# Side-chain replacements in a nanobody against an Ilumatobacter anti-sigma factor antagonist

The surface covered by the nanobody comprised an exposed β-strand edge and the neighbouring helix of a putative anti-sigma factor antagonist from Ilumatobacter.

Target sequence: MREPSGQLDLEIVVRGEIGHPRAELRVAGEFDRLQVGRFDKAATALSEAIEQLTVDLSRTTIIDSAALGSLVRLRHALDRRGCTLRVVVATPFQETVLRVSGLFDFLGVEVGDRP

Starting nanobody: QVQLQESGGGLVQAGGSLTLSCAVSGLTLIDYLLGWFRQAPGKEREFVAAINIALDVTYYTDSVKGRFTISRDNAKNTVFLQMNSLKPEDTAVYYCAALRASRAGGILRGVNPDYWGQGTQVTVSS

Here is the predicted structure of the unmutated complex.
């Protein structure tokens, strides 16, 4: 049995009480143009069913402009459904990407502990 | 005909590990979310873990995060649940289940899977 390597891993953690479901979408590896399609599909499926979505970028090694565009699209989609978005970063690189893009406040970015 | 066949259950001490397997026949896996639910005595059946085969996206309930890992064998129509750091609270009958991927959001809302296996007992002693 082989595991993918050098790609994006997407893991969803489901929590919350009945009636108040929440999810954490954990993103690890290279979050870039090649992977935004997978991210969009995973996040869209969740946004229809939950009250809060946390996107945890703390284990990403690359975040490019396509990935940022994906996050902006997600924020707009969640706003239409009344679902709260939180974005978590941990490294100086990740924080800098979100700040220099001008999206830090818009995406509700929080700086968390590193994995 | 669709069959989901679980194996790998048993008795293990707290802190131990087990691997569950689910062999699937009669389905085109890429159209499905495959995963595991469990039911402890006197409790409702609850979601544990699943994988969307087409997207290679994994799902976990919070209580197993970091301890359980779901995986698949690309060629053999088999899904695995690696259970580490087992606790007495993990004691349950574990059921393999399949749900069309188009309905995957339903796991969060308690929608019943389309197919179930027969269940395999996992008992974690203290």
């Amino acid at each position: 049995m082989r595991e993918p390597s050098g790609q994006l891993d997407l893991e969803i953690v489901v929590r919350g009480e009945i009636g108040h479901p929440r999810a954490e979408l954990r993103v690890a590896g290279e979050f870039d143009r090649l992977q935004v399609g997978r991210f969009d599909k995973a996040a869209t499926a969740l946004s229809e069913a939950i009250e809060q979505l946390t996107v945890d970028l703390s284990r990403t090694t690359i975040i490019d402009s396509a990935a940022l565009g994906s996050l902006v699209r997600l924020r707009h989609a969640l706003d239409r459904r009344g679902c709260t978005l939180r974005v978590v970063v941990a490294t100086p690189f990740q924080e800098t990407v979100l700040r220099v893009s001008g999206l830090f406040d818009f995406l509700g970015v929080e700086v968390g502990d590193r994995p | 005909q669709v069959q989901l066949q679980e194996s790998g259950g048993g008795l293990v001490q707290a802190g131990g590990s087990l691997t569950l397997s689910c062999a699937v026949s009669g389905l085109t896996l890429i159209d499905y979310l495959l995963g595991w639910f469990r039911q402890a005595p006197g409790k409702e059946r609850e979601f544990v873990a699943a994988i969307n085969i087409a997207l290679d996206v994994t799902y976990y309930t919070d209580s197993v995060k970091g301890r359980f890992t779901i995986s698949r064998d690309n060629a053999k129509n088999t899904v695995f649940l690696q259970m580490n750091s087992l606790k007495p609270e993990d004691t349950a009958v574990y059921y393999c289940a399949a749900l069309r991927a188009s309905r995957a959001g339903g796991i969060l809302r308690g929608v019943n899977p389309d197919y179930w296996g027969q269940g395999t007992q996992v008992t974690v002693s203290s």

Residues are numbered sequentially along each chain, not by an antibody scheme. The binder's T58, Y60 and D62 formed backbone hydrogen bonds with target L10, I12 and V14, while side chains from CDR2 and CDR3 reached the helix. All structures and binding outcomes described here were computed, and none was measured. Each step was compared with the baseline, the best design up to that point.

## L55→N

According to the model, L55→N likely diminished binding. Asparagine kept the backbone hydrogen bond to target R38 but lost leucine's packing against target K41, presumably because a short polar group suits the lysine's hydrocarbon stem poorly. Binder D56 and V57 also lost contact with target R38 and A42, respectively.

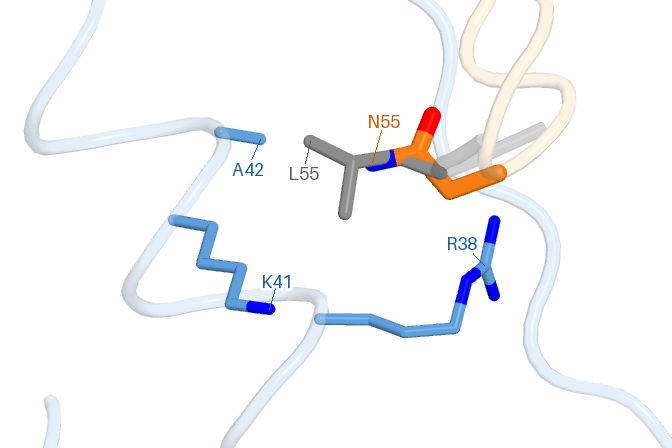
L55→N beside target R38, K41 and A42, with the old side chain gray, the new one orange and target residues blue. Dashes in these pictures mark polar contacts in a single prediction; the description keeps to bonds found in a majority of the models.

## V57→E

The V57→E variant was expected to bind far more weakly than the baseline. Valine had sat among target L10, I12 and A42, and the variant could not be placed reliably. Burying a carboxylate in this nonpolar pocket was probably costly.

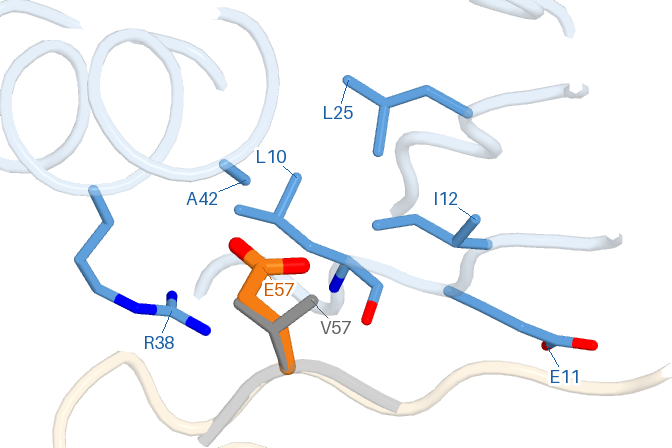
V57→E superimposed on the earlier pose, near target L10, I12 and A42.

## L55→I + T58→G + Y59→D + R109→K

Against the baseline, L55→I + T58→G + Y59→D + R109→K was predicted to bind much worse. No convincing complex emerged. Glycine may have loosened the paired strand, and aspartate put a charge where tyrosine had covered target I12, but the individual effects could not be separated.

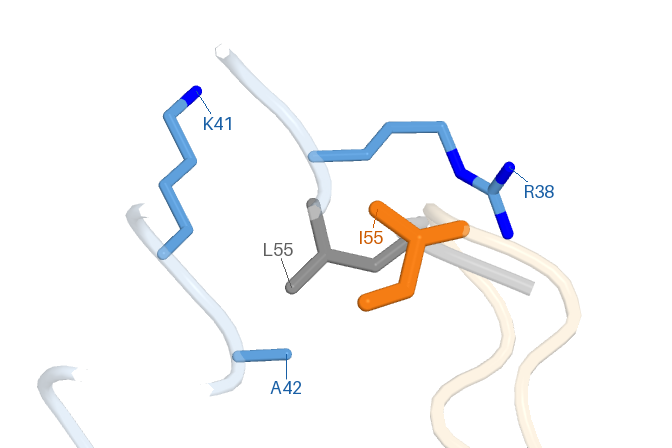
L55→I overlaid on the earlier pose, with target R38, K41 and A42.

## Y59→P

For Y59→P, predicted binding was sharply down. The tyrosine had rested on target I12, between two binder residues paired with the target strand. Proline restricts the backbone and may have distorted that pairing, although the variant's placement was too uncertain to show this.

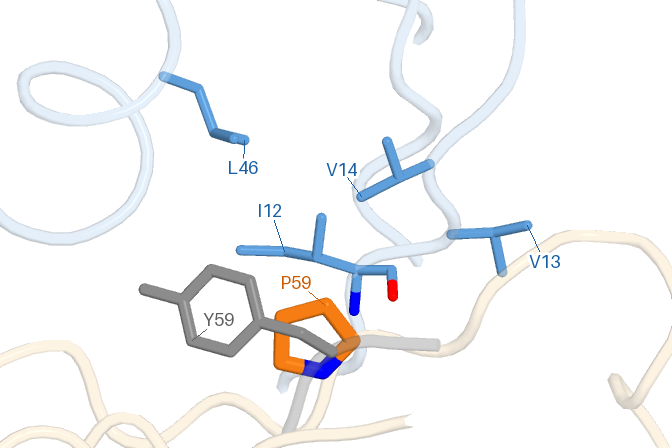
Y59→P set onto the earlier pose, near target I12, V14 and L46.

## T58→S

After T58→S, the modelled binder held the target more loosely than the baseline did. The backbone hydrogen bond with target I12 survived, but that with L10 disappeared. Threonine's β-branch favors an extended chain, which could explain how a side-chain replacement cost a backbone contact.

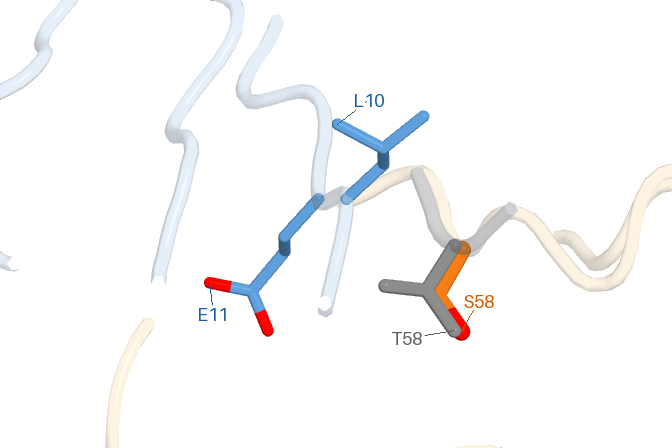
T58→S alongside target L10 and E11.

## V57→P + Y59→F + G105→R + R109→Q

The model indicated that V57→P + Y59→F + G105→R + R109→Q likely diminished binding greatly. It found no dependable arrangement. Proline beside the paired strand was one plausible cause, and a bulky arginine where glycine had grazed target A45 and A49 was another.

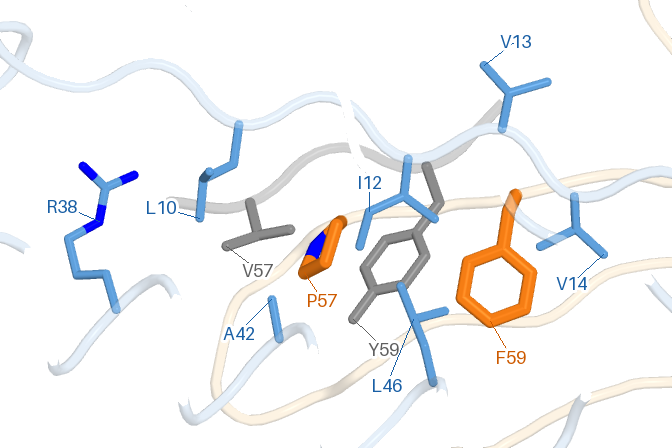
V57→P + Y59→F with target L10, I12, V14 and A42.

## L108→N

The L108→N variant was expected to show far weaker binding than the baseline. This CDR3 leucine had covered target V14, A49 and I50, a hydrophobic patch that a small amide probably could not match. The variant had no well-defined position, and the starting design remained the baseline.

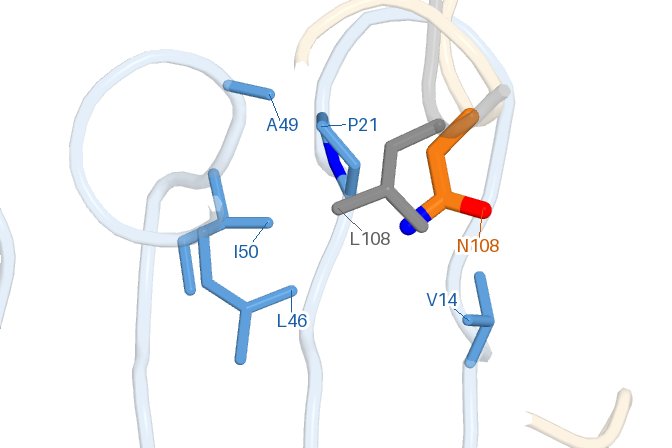
L108→N superimposed on the earlier pose, near target V14, A49 and I50.

## I30→S

Relative to the baseline, I30→S was predicted to bind better, and it was carried forward. Neither residue at this CDR1 position touched the target consistently, so the contacts did not explain the gain.

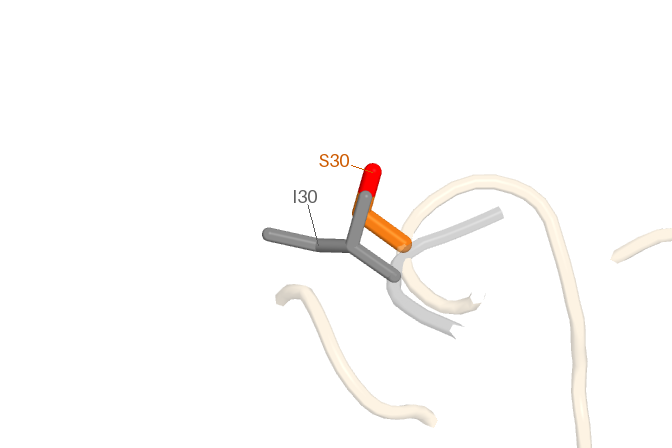
I30→S, with no target residue near enough to draw.

## N52→D

With N52→D, computed binding was up, and this replacement joined I30→S in the baseline. The CDR2 position made no persistent target contact before or after. A salt bridge between binder D56 and target R2, present in the preceding baseline, was lost, which left the improvement unexplained.

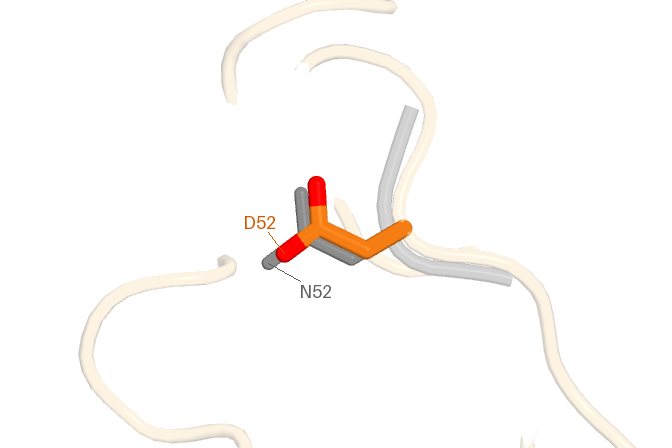
N52→D, with no target residue within drawing range.

## L29→I + G106→E + L108→F + R109→Y

After L29→I + G106→E + L108→F + R109→Y, the binder was predicted to hold the target more tightly, and all four replacements entered the baseline. Phenylalanine kept leucine's contacts with target V14, A49 and I50 and extended them to P21, A23 and L46. Arginine had by then only rested against target A49, whereas tyrosine also reached P21 and hydrogen-bonded to the A49 backbone. Binder I107 gained packing against target V14.

Binder positions 29 and 106 made no stable target contact in either design. Fuller coverage of the hydrophobic patch by the two rings was therefore the likeliest explanation, though none of these replacements was tested alone.

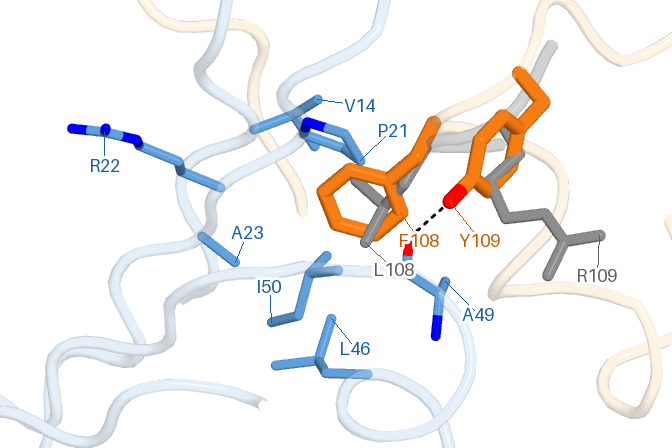
L108→F + R109→Y with target V14, P21, A23, L46, A49 and I50.

## L55→Q + D56→F + T58→V + Y59→I

By the model's account, L55→Q + D56→F + T58→V + Y59→I likely reduced binding severely. All four positions kept their contacts, and valine added one with target E11, but binder F47 and I107 both lost their packing against target V14. This suggested an indirect disturbance, which only partly accounted for so large a decline.

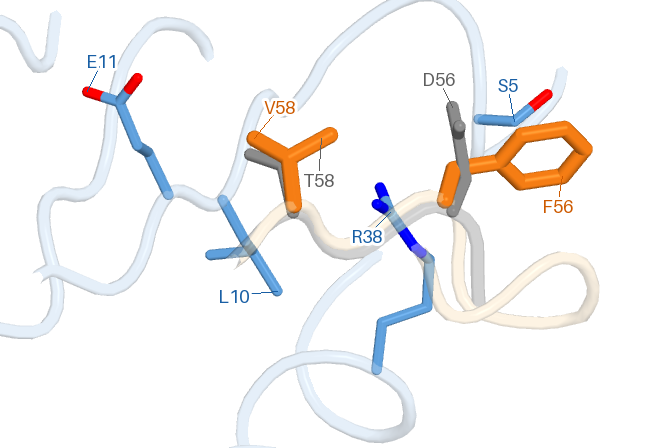
T58→V + D56→F near target S5, L10, E11 and R38.

## V57→Q

Much weaker binding than the baseline's was expected of the V57→Q variant. It could not be positioned with confidence. Because glutamine is neutral, the result suggested that the pocket formed by target L10, I12 and A42 disfavored length or polarity even without a charge.

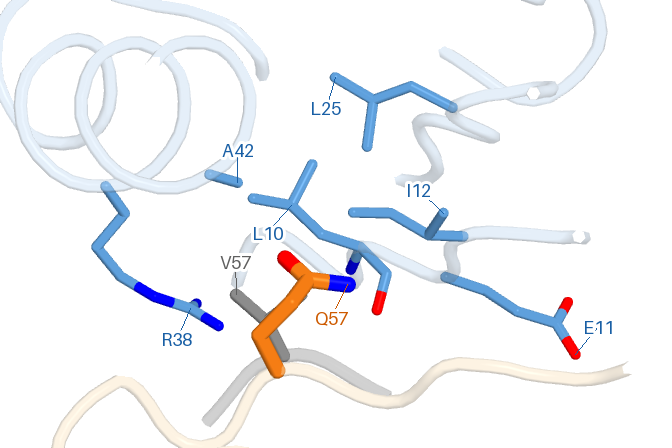
V57→Q overlaid on the earlier pose, with target L10, I12 and A42.

## D56→R + V57→F + T58→S + G105→N

Versus the baseline, D56→R + V57→F + T58→S + G105→N bound far worse in the model. Serine again lost the backbone bond to target L10. Phenylalanine touched the same residues as valine but may have crowded them. Arginine retained the backbone bond to target R38, and asparagine only brushed the helix. A new salt bridge from binder K65 to target E24 evidently did not compensate.

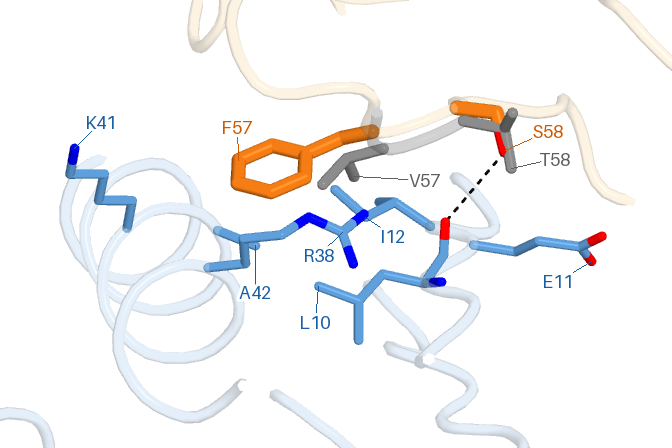
V57→F + T58→S beside target L10, E11, I12 and A42.

## Y59→S + I107→V + F108→H + Y109→L

The prediction for Y59→S + I107→V + F108→H + Y109→L was a steep fall in binding. No reliable complex was obtained. Each replacement shrank a side chain that had covered nonpolar target surface, including I12, V14 and P21, so a cumulative loss of packing was plausible.

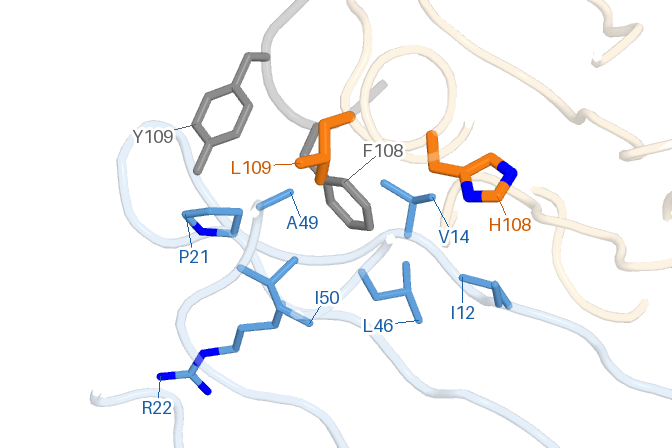
F108→H + Y109→L set onto the earlier pose, near target V14, P21, L46 and A49.

## V57→Y

After V57→Y, the binder's modelled hold was far looser than the baseline's. Tyrosine still met target L10 and A42 and added hydrogen bonds to the backbone of R38 and A42, while binder K65 gained a salt bridge with target E24. Contact with target I12 was lost, however, suggesting that fit in the pocket mattered more than extra polar bonds.

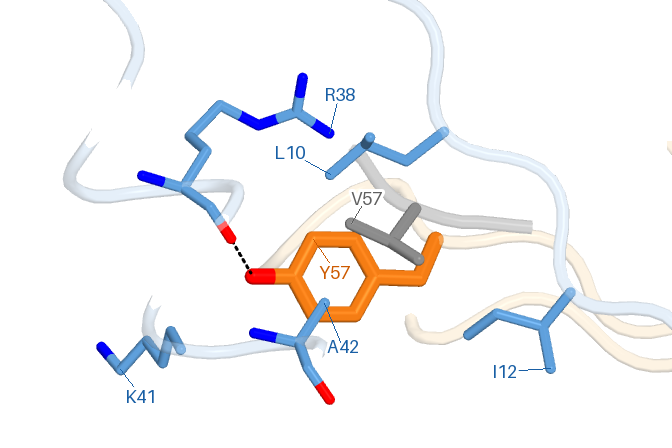
V57→Y among target L10, I12, R38 and A42.

## Y59→V

According to the model, Y59→V likely weakened binding, and the baseline stood. Valine still touched target I12, but binder I107 no longer packed against target V14. That contact had also vanished in the variant containing Y59→I, so the ring may have helped support CDR3.

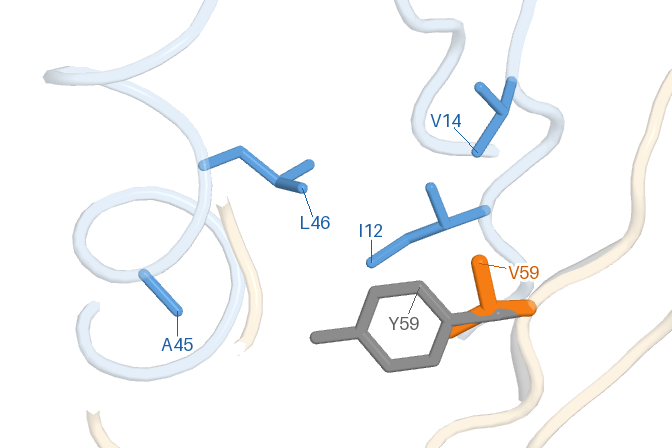
Y59→V near target I12, V14, A45 and L46.

## L29→I + I30→S + N52→D + G106→E + L108→F + R109→Y

The best design overall carried these six replacements. It was predicted to bind far better than the starting nanobody, and its interface was modelled with confidence.

Final sequence: QVQLQESGGGLVQAGGSLTLSCAVSGLTISDYLLGWFRQAPGKEREFVAAIDIALDVTYYTDSVKGRFTISRDNAKNTVFLQMNSLKPEDTAVYYCAALRASRAGEIFYGVNPDYWGQGTQVTVSS

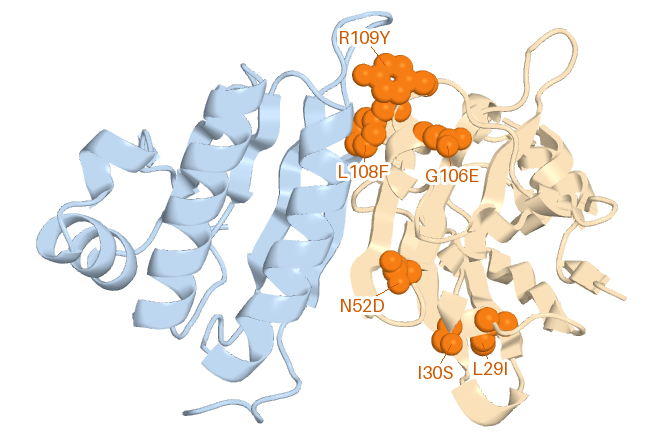
The whole final complex, with the target pale blue, the binder pale orange and side chains that differ from the start as orange spheres.

The predictions favored a binder that paired with the target strand from L10 to V14 through its own T58, Y60 and D62, although the latter two were never varied. Serine at binder position 58 was unfavorable, as was every variant placing glycine or proline at positions 57 to 59.

Around that pairing, the preferred binder side chains were a compact valine at 57 for the pocket of target L10, I12 and A42, leucine at 55 against target K41, and tyrosine at 59 over target I12. In CDR3, the best combination included aromatic residues at 108 and 109, which together covered the patch around target V14, P21 and A49. Binder S30 and D52 were also favored, for reasons the contacts did not reveal. The predictions argued against charged, polar or bulky residues at binder position 57, smaller ones at 59, and small polar ones at 55 or 108.